Scientist: The target is a bacterial oxygen-insensitive NAD(P)H nitroreductase, also called dihydropteridine reductase.

Target sequence: MNLSELLHKRRSTRHYDASIAIERDELTRLLNAACRAPSGNNAQPWRFLIITETALREKLLPVAYNQQQILTASAIVLLLADCRAYQRDNLARIHQEGFENGCFSAEVRDFLTEAAVGFYASLDNAETDKALMLDCGLWAMSFMLAAEDAGWNTVPMSGYQPAALRELLALPPHYLDVMLIAIGKGSKEGHRSLRRPAESLVGWNALPTPD

Starting minibinder: GDDDDDEDDKEKLKEFLKILNAFFFGPYLDLEDKAEKAEKIIDILKKAKNPKKILKQALKYYKNKLKNSKNYPEKVKKLIKNRIKVLEKMLKKV

Predicted structure:
């Protein structure tokens, strides 16, 4: 299936065959495929909590407004952003790996690290959250496409109670909860959704004006 | 002569500051583009007749911007400080 076909085929699927498990090796393969997504300074701030156990899903259900896919999907992926990814330790490691793999010189490695560390240190909390959410959004879309290509269905969910989720899972302050993603085998075709044509959303050398 | 060398390094300083400014405002999602700009910055210094002078002049430029920044937003002051810090580390390695 080519990319254009995947983009048109993928739908948010909320009805799953609860008898279908996903093997850890298969889910890991899909996670790795999505990890090819770009990120600012290649910081790769995404982290994952994989939820498969029934007892934990039952506790998560009311946190997610009783959305049935929490129980029926093969797995729930909690996408997290680690704000420590923008700290020196992680940035230096990533740039060292680039140097070791011949992507750039040692001088470039050092320059990139110092500039990136200084840049992220200059951000306030809102700017940091915006950067984290952007990077993780690129990962999330890549994951949903990789899953669809492999014959799995997904739904991204922002409909949950953030304070309750953080309390339930004891999320540390350095993790930002980004979204929940259910993955499984759909038992019912997802609802069709209308997309506005790009022609109504574009401004050519001018700001777009909505209809 | 010395005047010709000064004119060459003056042009290199202009190019250096232009690329350095673009580097900090370039796209965040393209590490390859940032690495290319970093390579050009380093190459300018390698080809300069007096790279320490270029770095000291760039430092003076940004330190003066910071000195005159009392009414700037805190974010703008932090960005100028970051450029100074990067240049100071480069000067130590030259």
């Amino acid at each position: 299936m080519n990319l254009s076909e995947l983009l048109h085929k993928r739908r948010s699927t909320r009805h799953y065959d609860a008898s279908i498990a996903i093997e850890r090796d298969e889910l890991t393969r899909l996670l790795n495929a999505a990890c090819r997504a770009p990120s600012g300074n290649n910081a790769q701030p995404w982290r994952f909590l994989i939820i498969t156990e029934t007892a934990l899903r039952e506790k998560l259900l009311p946190v997610a407004y009783n959305q049935q896919q929490i129980l029926t999907a093969s797995a729930i992926v909690l996408l997290l952003a680690d704000c420590r990814a923008y700290q020196r330790d992680n940035l230096a490691r990533i740039h060292q790996e680039g140097f070791e793999n011949g992507c750039f010189s040692a001088e470039v490695r050092d320059f990139l690290t110092e500039a990136a560390v200084g840049f992220y240190a200059s951000l306030d909390n809102a700017e940091t959250d915006k950067a984290l959410m952007l990077d993780c959004g690129l990962w999330a879309m890549s994951f949903m496409l990789a899953a669809e290509d492999a014959g799995w269905n997904t739904v991204p969910m922002s409909g949950y109670q953030p304070a309750a989720l953080r309390e339930l899972l004891a999320l540390p302050p350095h993790y930002l909860d980004v979204m929940l993603i259910a993955i499984g085998k759909g038992s019912k075709e997802g609802h069709r959704s209308l997309r506005r044509p790009a022609e109504s959303l574009v401004g050519w050398n001018a700001l777009p004006t909505p209809d | 002569g010395d005047d010709d060398d000064d004119e060459d390094d003056k042009e290199k300083l202009k190019e250096f500051l232009k690329i350095l400014n673009a580097f900090f405002f370039g796209p965040y999602l393209d590490l390859e583009d940032k690495a290319e700009k970093a390579e050009k910055i380093i190459d300018i210094l390698k080809k300069a007749k007096n790279p320490k002078k270029i770095l000291k002049q760039a430092l003076k430029y940004y330190k003066n911007k910071l000195k005159n920044s009392k009414n700037y937003p805190e974010k703008v002051k932090k960005l100028i400080k970051n450029r100074i810090k990067v240049l100071e580390k480069m000067l130590k390695k030259v």

Colleague: Every structure and binding outcome here is a prediction, with no measurement behind it.

Scientist: What does Phe24Met/Ile42Leu/Lys89Arg do? In binder helices 1, 2 and 4 respectively, Phe24 touches target Ala115, Ile42 meets target Glu107 and Val108, and Lys89 pairs with target Glu114.

Colleague: Predicted binding is reduced. The mutant has no reliable placement on the target, so contacts cannot explain why.

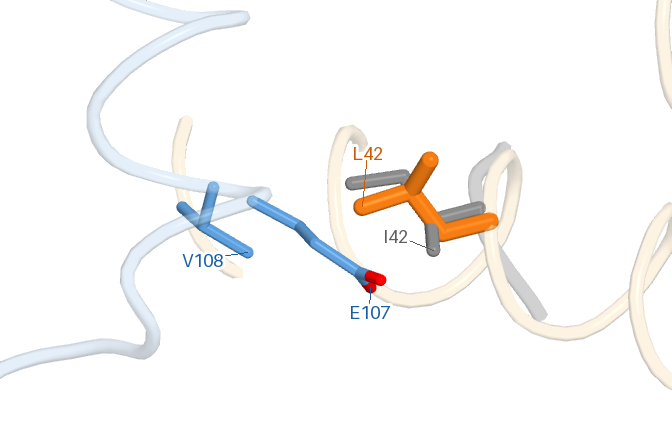
Ile42Leu beside target Glu107 and Val108, with the old side chain gray, the new one orange and target residues blue. Each close-up shows one of several predicted models, with close polar atoms joined by dashes; only those that persist from model to model count as bonds in the text.

Scientist: And Phe24Met/Lys75Glu/Asn82Asp? In binder helix 4, Lys75 forms a salt bridge with target Glu127, and Asn82 lies against target Gly118.

Colleague: It is predicted to bind worse, again with an uncertain pose. Added acids might repel the target's glutamates, but no substitution is isolated.

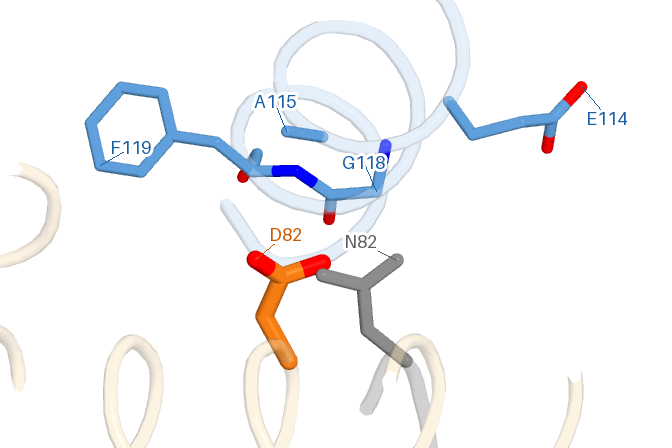
Asn82Asp near target Glu114, Ala115, Gly118 and Phe119.

Scientist: What about Phe23Leu/Ile42Val/Lys78Ala? Binder Phe23, in helix 1, rests on target Phe111, Leu112 and Ala115; binder Lys78, in helix 4, touches target Ser122.

Colleague: This is expected to be a weaker binder. Its pose is unresolved, though smaller side chains plausibly bury less surface.

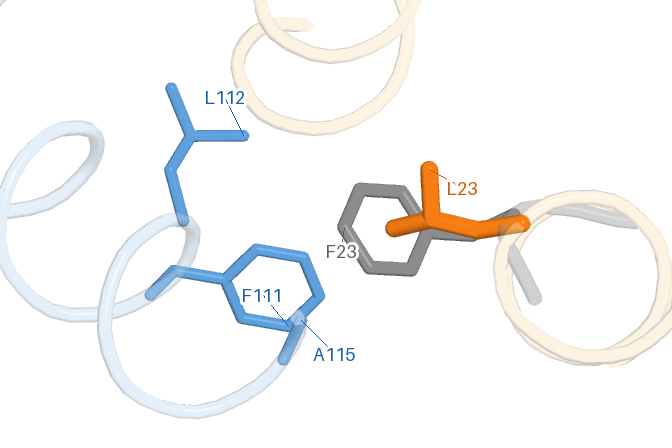
Phe23Leu with target Phe111, Leu112 and Ala115.

Scientist: And Phe23Leu/Ile42Trp/Met90Lys? Binder Met90, in helix 4, also contacts target Phe111.

Colleague: It is inferior by the score, with no dependable pose. Lysine may suit that nonpolar patch poorly, but any of the three could be responsible.

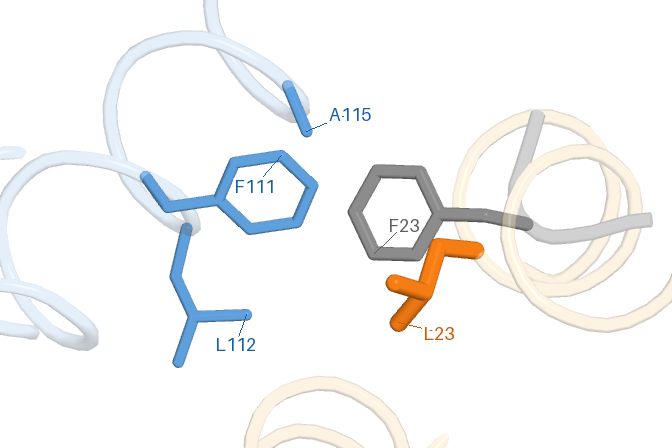
Phe23Leu facing target Phe111, Leu112 and Ala115.

Scientist: How about Phe23Tyr/Phe24Leu/Leu29Tyr? Leu29, in the binder loop after helix 1, has no consistent target contact.

Colleague: Predicted binding is essentially unchanged, and the placement is too uncertain to interpret. The starting design remains the parent.

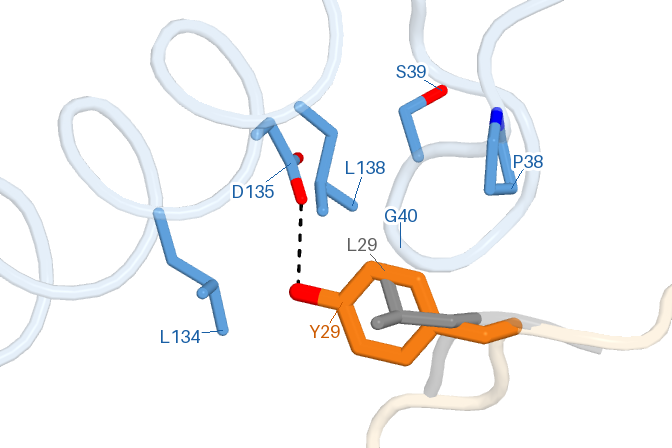
Leu29Tyr near target Ser39, Gly40, Leu134 and Asp135.

Scientist: What does Leu31Tyr do? Leu31, in binder helix 2, only grazes target Asn42, His95 and Leu112.

Colleague: The mutant is predicted to bind far better and becomes the parent. Tyr31 lies against target Asn41, Asn42 and His95, hydrogen-bonding to the histidine. A ring with a polar tip probably suits this polar site. Binder Tyr28 also gains hydrogen bonds to target Tyr86 and Tyr120, although binder Lys34 loses its bond to target Asn41.

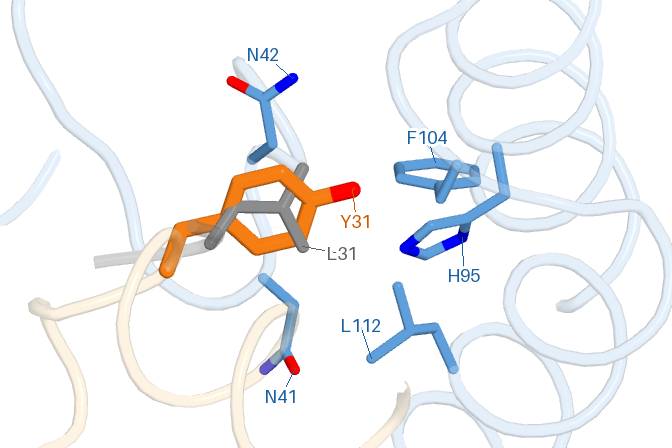
Leu31Tyr among target Asn41, Asn42 and His95.

Scientist: And Ala35Ile, further along that helix? Here binder Ala35 just brushes target Val108 and Leu112.

Colleague: Predicted binding is improved, so Ile35 joins Tyr31 in the parent. It sits against target Phe104, where the larger hydrophobic side chain likely fills space alanine leaves open.

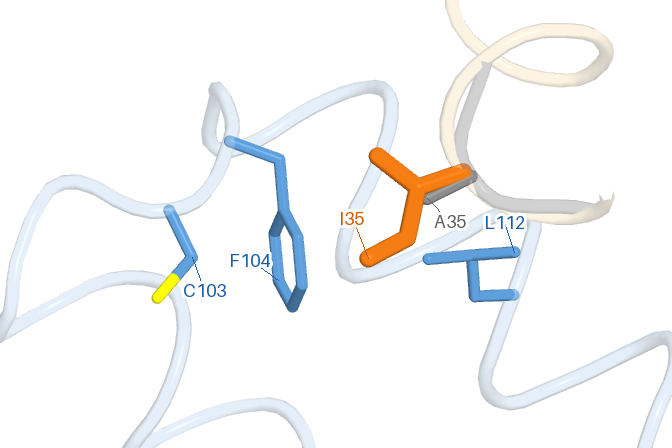
Ala35Ile beside target Cys103, Phe104 and Leu112.

Scientist: What about Tyr31Glu, replacing the binder ring that contacts target Asn41, Asn42 and His95?

Colleague: That is expected to be a weaker binder. Glu31 touches target Asn42 and hydrogen-bonds to its backbone, but loses Asn41 and His95. Polarity alone seems insufficient without tyrosine's reach and broad surface.

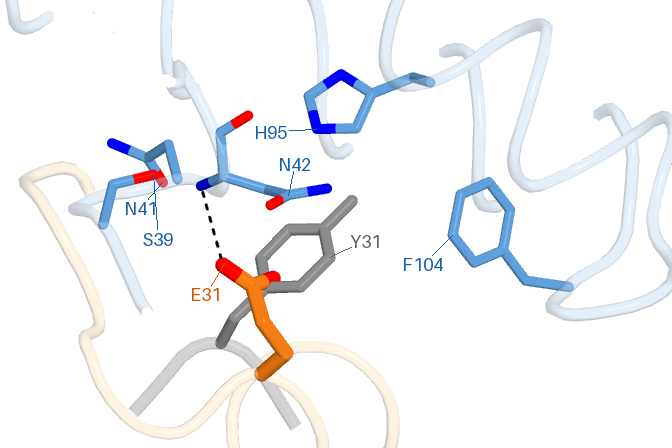
Tyr31Glu near target Asn41, Asn42 and His95.

Scientist: And Phe23Tyr/Lys75Gln/Lys85Arg? Binder Phe23 covers the target's Phe111 patch, binder Lys75 pairs with target Glu127, and Lys85, in binder helix 4, has no lasting contact.

Colleague: The score is about level, so the parent stays. Tyr23 keeps the same neighbors, and Gln75 gives up the salt bridge. Arg85 makes a salt bridge and a backbone hydrogen bond with target Glu114, but approaches the target's like-charged Arg88. Gains and losses may cancel.

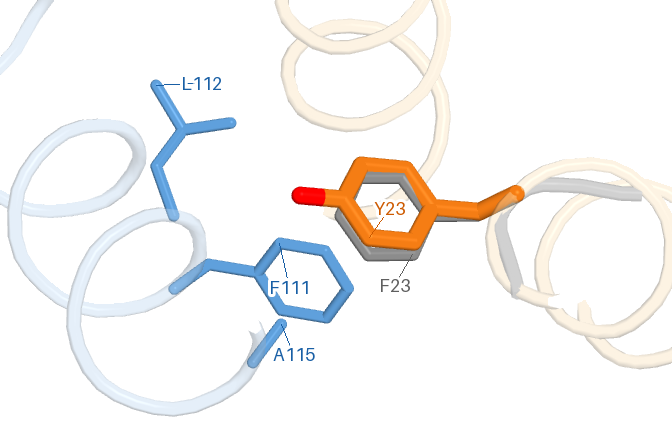
Phe23Tyr against target Phe111, Leu112 and Ala115.

Scientist: What of Leu29His/Lys34Asn/Ile42Met? Binder Leu29 now contacts target Ser39, Leu134 and Leu138. In binder helix 2, Lys34 skims target Asn41 and Leu112, while Ile42 meets target Glu107 and Val108.

Colleague: It is predicted to bind worse. His29 hydrogen-bonds to the target's Gly40 backbone and Asp135 but leaves Leu138. Asn34 makes little contact, Met42 trades target Val108 for Phe111, and binder Tyr28 loses target Tyr120 and Leu134. The new polar bonds may not repay the lost packing, though the cause is not isolated.

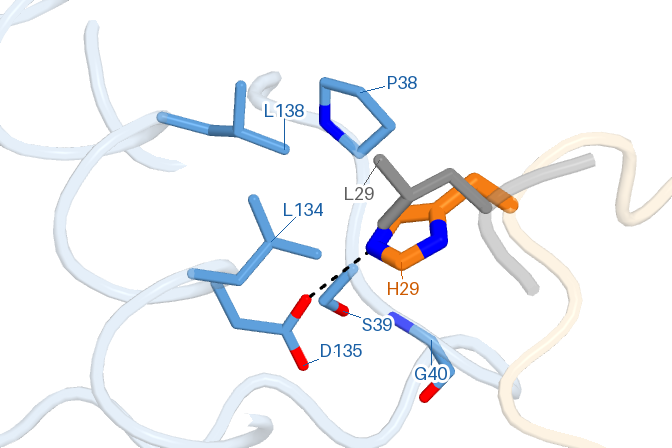
Leu29His near target Gly40, Leu134, Asp135 and Leu138.

Scientist: And Lys85Arg alone, where the binder's lysine has no regular partner?

Colleague: Predicted binding hardly moves, and the parent keeps lysine. Arg85 again bonds to target Glu114, but repulsion from target Arg88 may offset that.

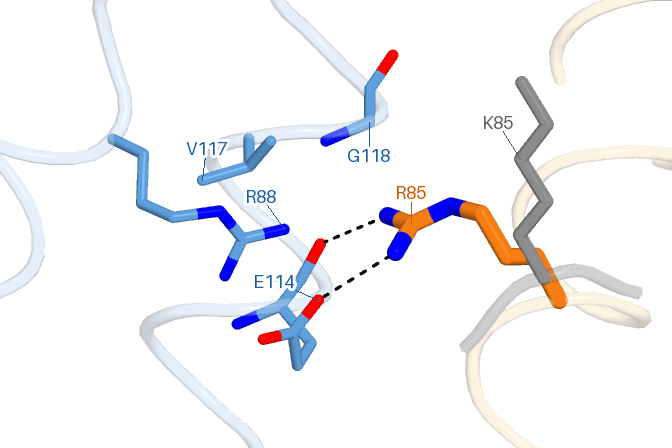
Lys85Arg beside target Arg88 and Glu114.

Scientist: What does Ile42Lys do to the binder's contact with target Glu107 and Val108?

Colleague: The mutant is far inferior by the score. Lys42 loses both neighbors and hydrogen-bonds to target Ser105, with no salt bridge to Glu107. Binder Tyr28 also leaves target Phe119 and Tyr120. Position 42 apparently needs close nonpolar packing.

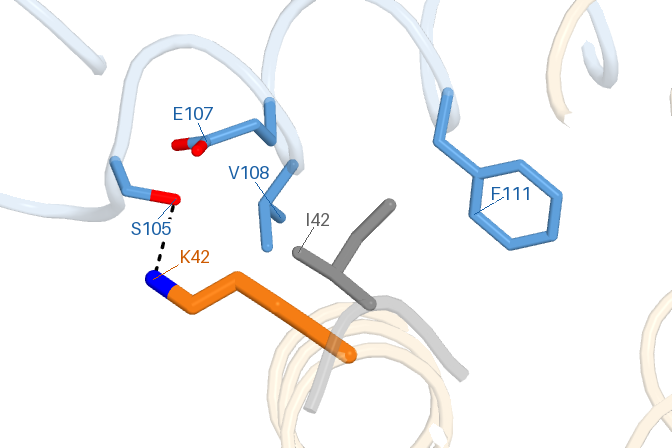
Ile42Lys near target Ser105, Glu107 and Val108.

Scientist: And Ile42Leu, at that same contact?

Colleague: Predicted binding is reduced. Leu42 still touches target Glu107 and Val108, so local contacts do not explain it. Binder Tyr28 loses target Leu134 and Asp135, hinting that isoleucine's branching helps seat the whole binder.

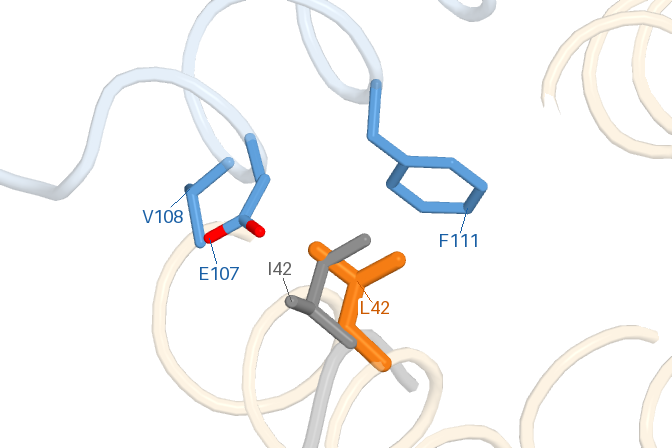
Ile42Leu with target Glu107, Val108 and Phe111.

Scientist: How about Tyr28Lys/Lys34Asp/Leu79Phe? Tyr28, in the binder loop, touches target Gly40, Phe119 and Leu134 and hydrogen-bonds to Tyr120 and Asp135. Binder Lys34 makes only glancing contact, and Leu79, in binder helix 4, nothing steady.

Colleague: It is predicted to bind about as well as the parent, which stays. Lys28 keeps target Phe119 and forms a backbone hydrogen bond with target Asn41, Asp34 remains peripheral, and Phe79 reaches Phe119. These contacts may compensate, or Tyr28 may matter less than its many neighbors suggest.

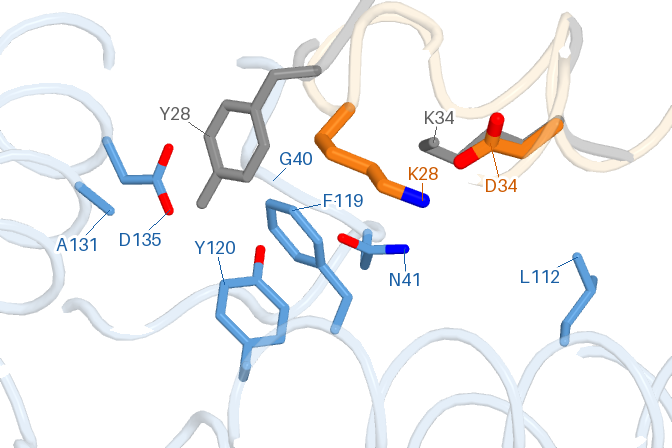
Tyr28Lys/Lys34Asp near target Asn41, Phe119, Tyr120 and Asp135.

Scientist: And Leu79Asn/Lys85Arg/Lys89Ile, all in binder helix 4? Leu79 and Lys85 lack steady partners, while Lys89 pairs with target Glu114 close to target Arg88.

Colleague: This is expected to be a stronger binder, and it becomes the parent. Asn79 has no steady contact, Arg85 takes over the salt bridge, and Ile89 leans on target Glu114 without bringing a charge near Arg88. Binder Asn82 also bonds to target Ala115's backbone. Relieved repulsion could explain the gain. Lys85Arg alone is neutral, so at least one other substitution seems necessary, but I cannot say which.

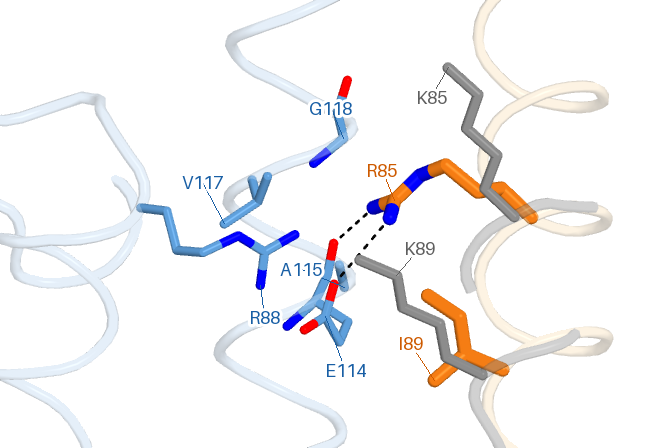
Lys85Arg/Lys89Ile beside target Arg88 and Glu114.

Scientist: What about Phe25Leu? Phe25, in binder helix 1, has no persistent target contact.

Colleague: Predicted binding is practically unchanged, so Phe25 stays. Leu25 also lies outside the interface, which probably explains it, although binder Lys78 loses a salt bridge to target Glu127.

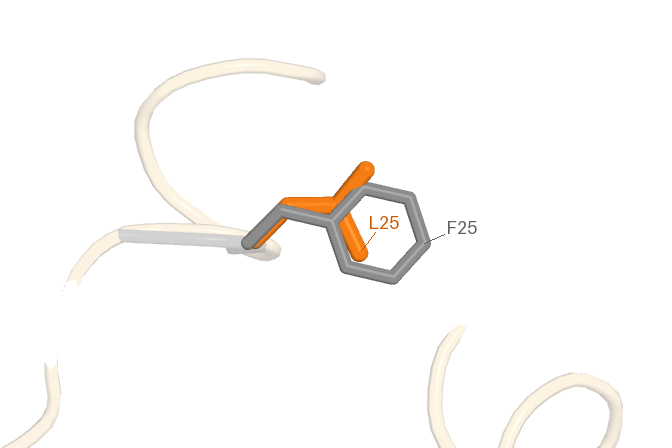
Phe25Leu, with no target residue close enough to draw.

Scientist: Which design is best overall?

Colleague: The one carrying Leu31Tyr/Ala35Ile/Leu79Asn/Lys85Arg/Lys89Ile. It is predicted to bind far better than the starting design, with a confidently modelled interface.

Final sequence: GDDDDDEDDKEKLKEFLKILNAFFFGPYLDYEDKIEKAEKIIDILKKAKNPKKILKQALKYYKNKLKNSKNYPEKVKKNIKNRIRVLEIMLKKV

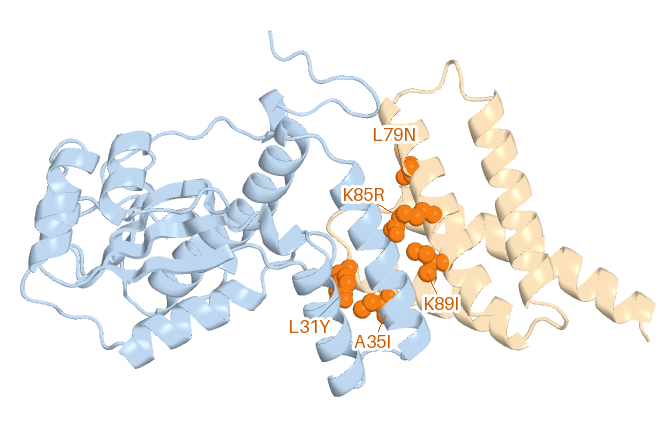
The final complex, with the target pale blue, the binder pale orange and the substituted side chains as orange spheres.

Scientist: So what does this target want from a binder?

Colleague: The predictions favor tyrosine at binder position 31, reaching target Asn41, Asn42 and His95; a hydrophobe such as isoleucine at 35, against target Phe104; and isoleucine at 42, beside target Glu107 and Val108. Single substitutions support those three.

In the model, binder Leu20, Phe23, Phe24, Ala38, Ile41, Val86 and Met90 form a nonpolar surface around target Phe111, while binder Tyr28 and Leu29 reach target Leu134, though none is tested alone. Binder Lys46, Lys78, Arg85 and Lys93 pair with target Glu107, Glu127, Glu114 and Asp110 respectively. Arg85 is favored only in combination with Asn79 and Ile89.

The predictions argue against glutamate at binder position 31, lysine or even leucine at 42 and, more tentatively, crowding positive charge near target Arg88 or trading nonpolar packing for extra hydrogen bonds.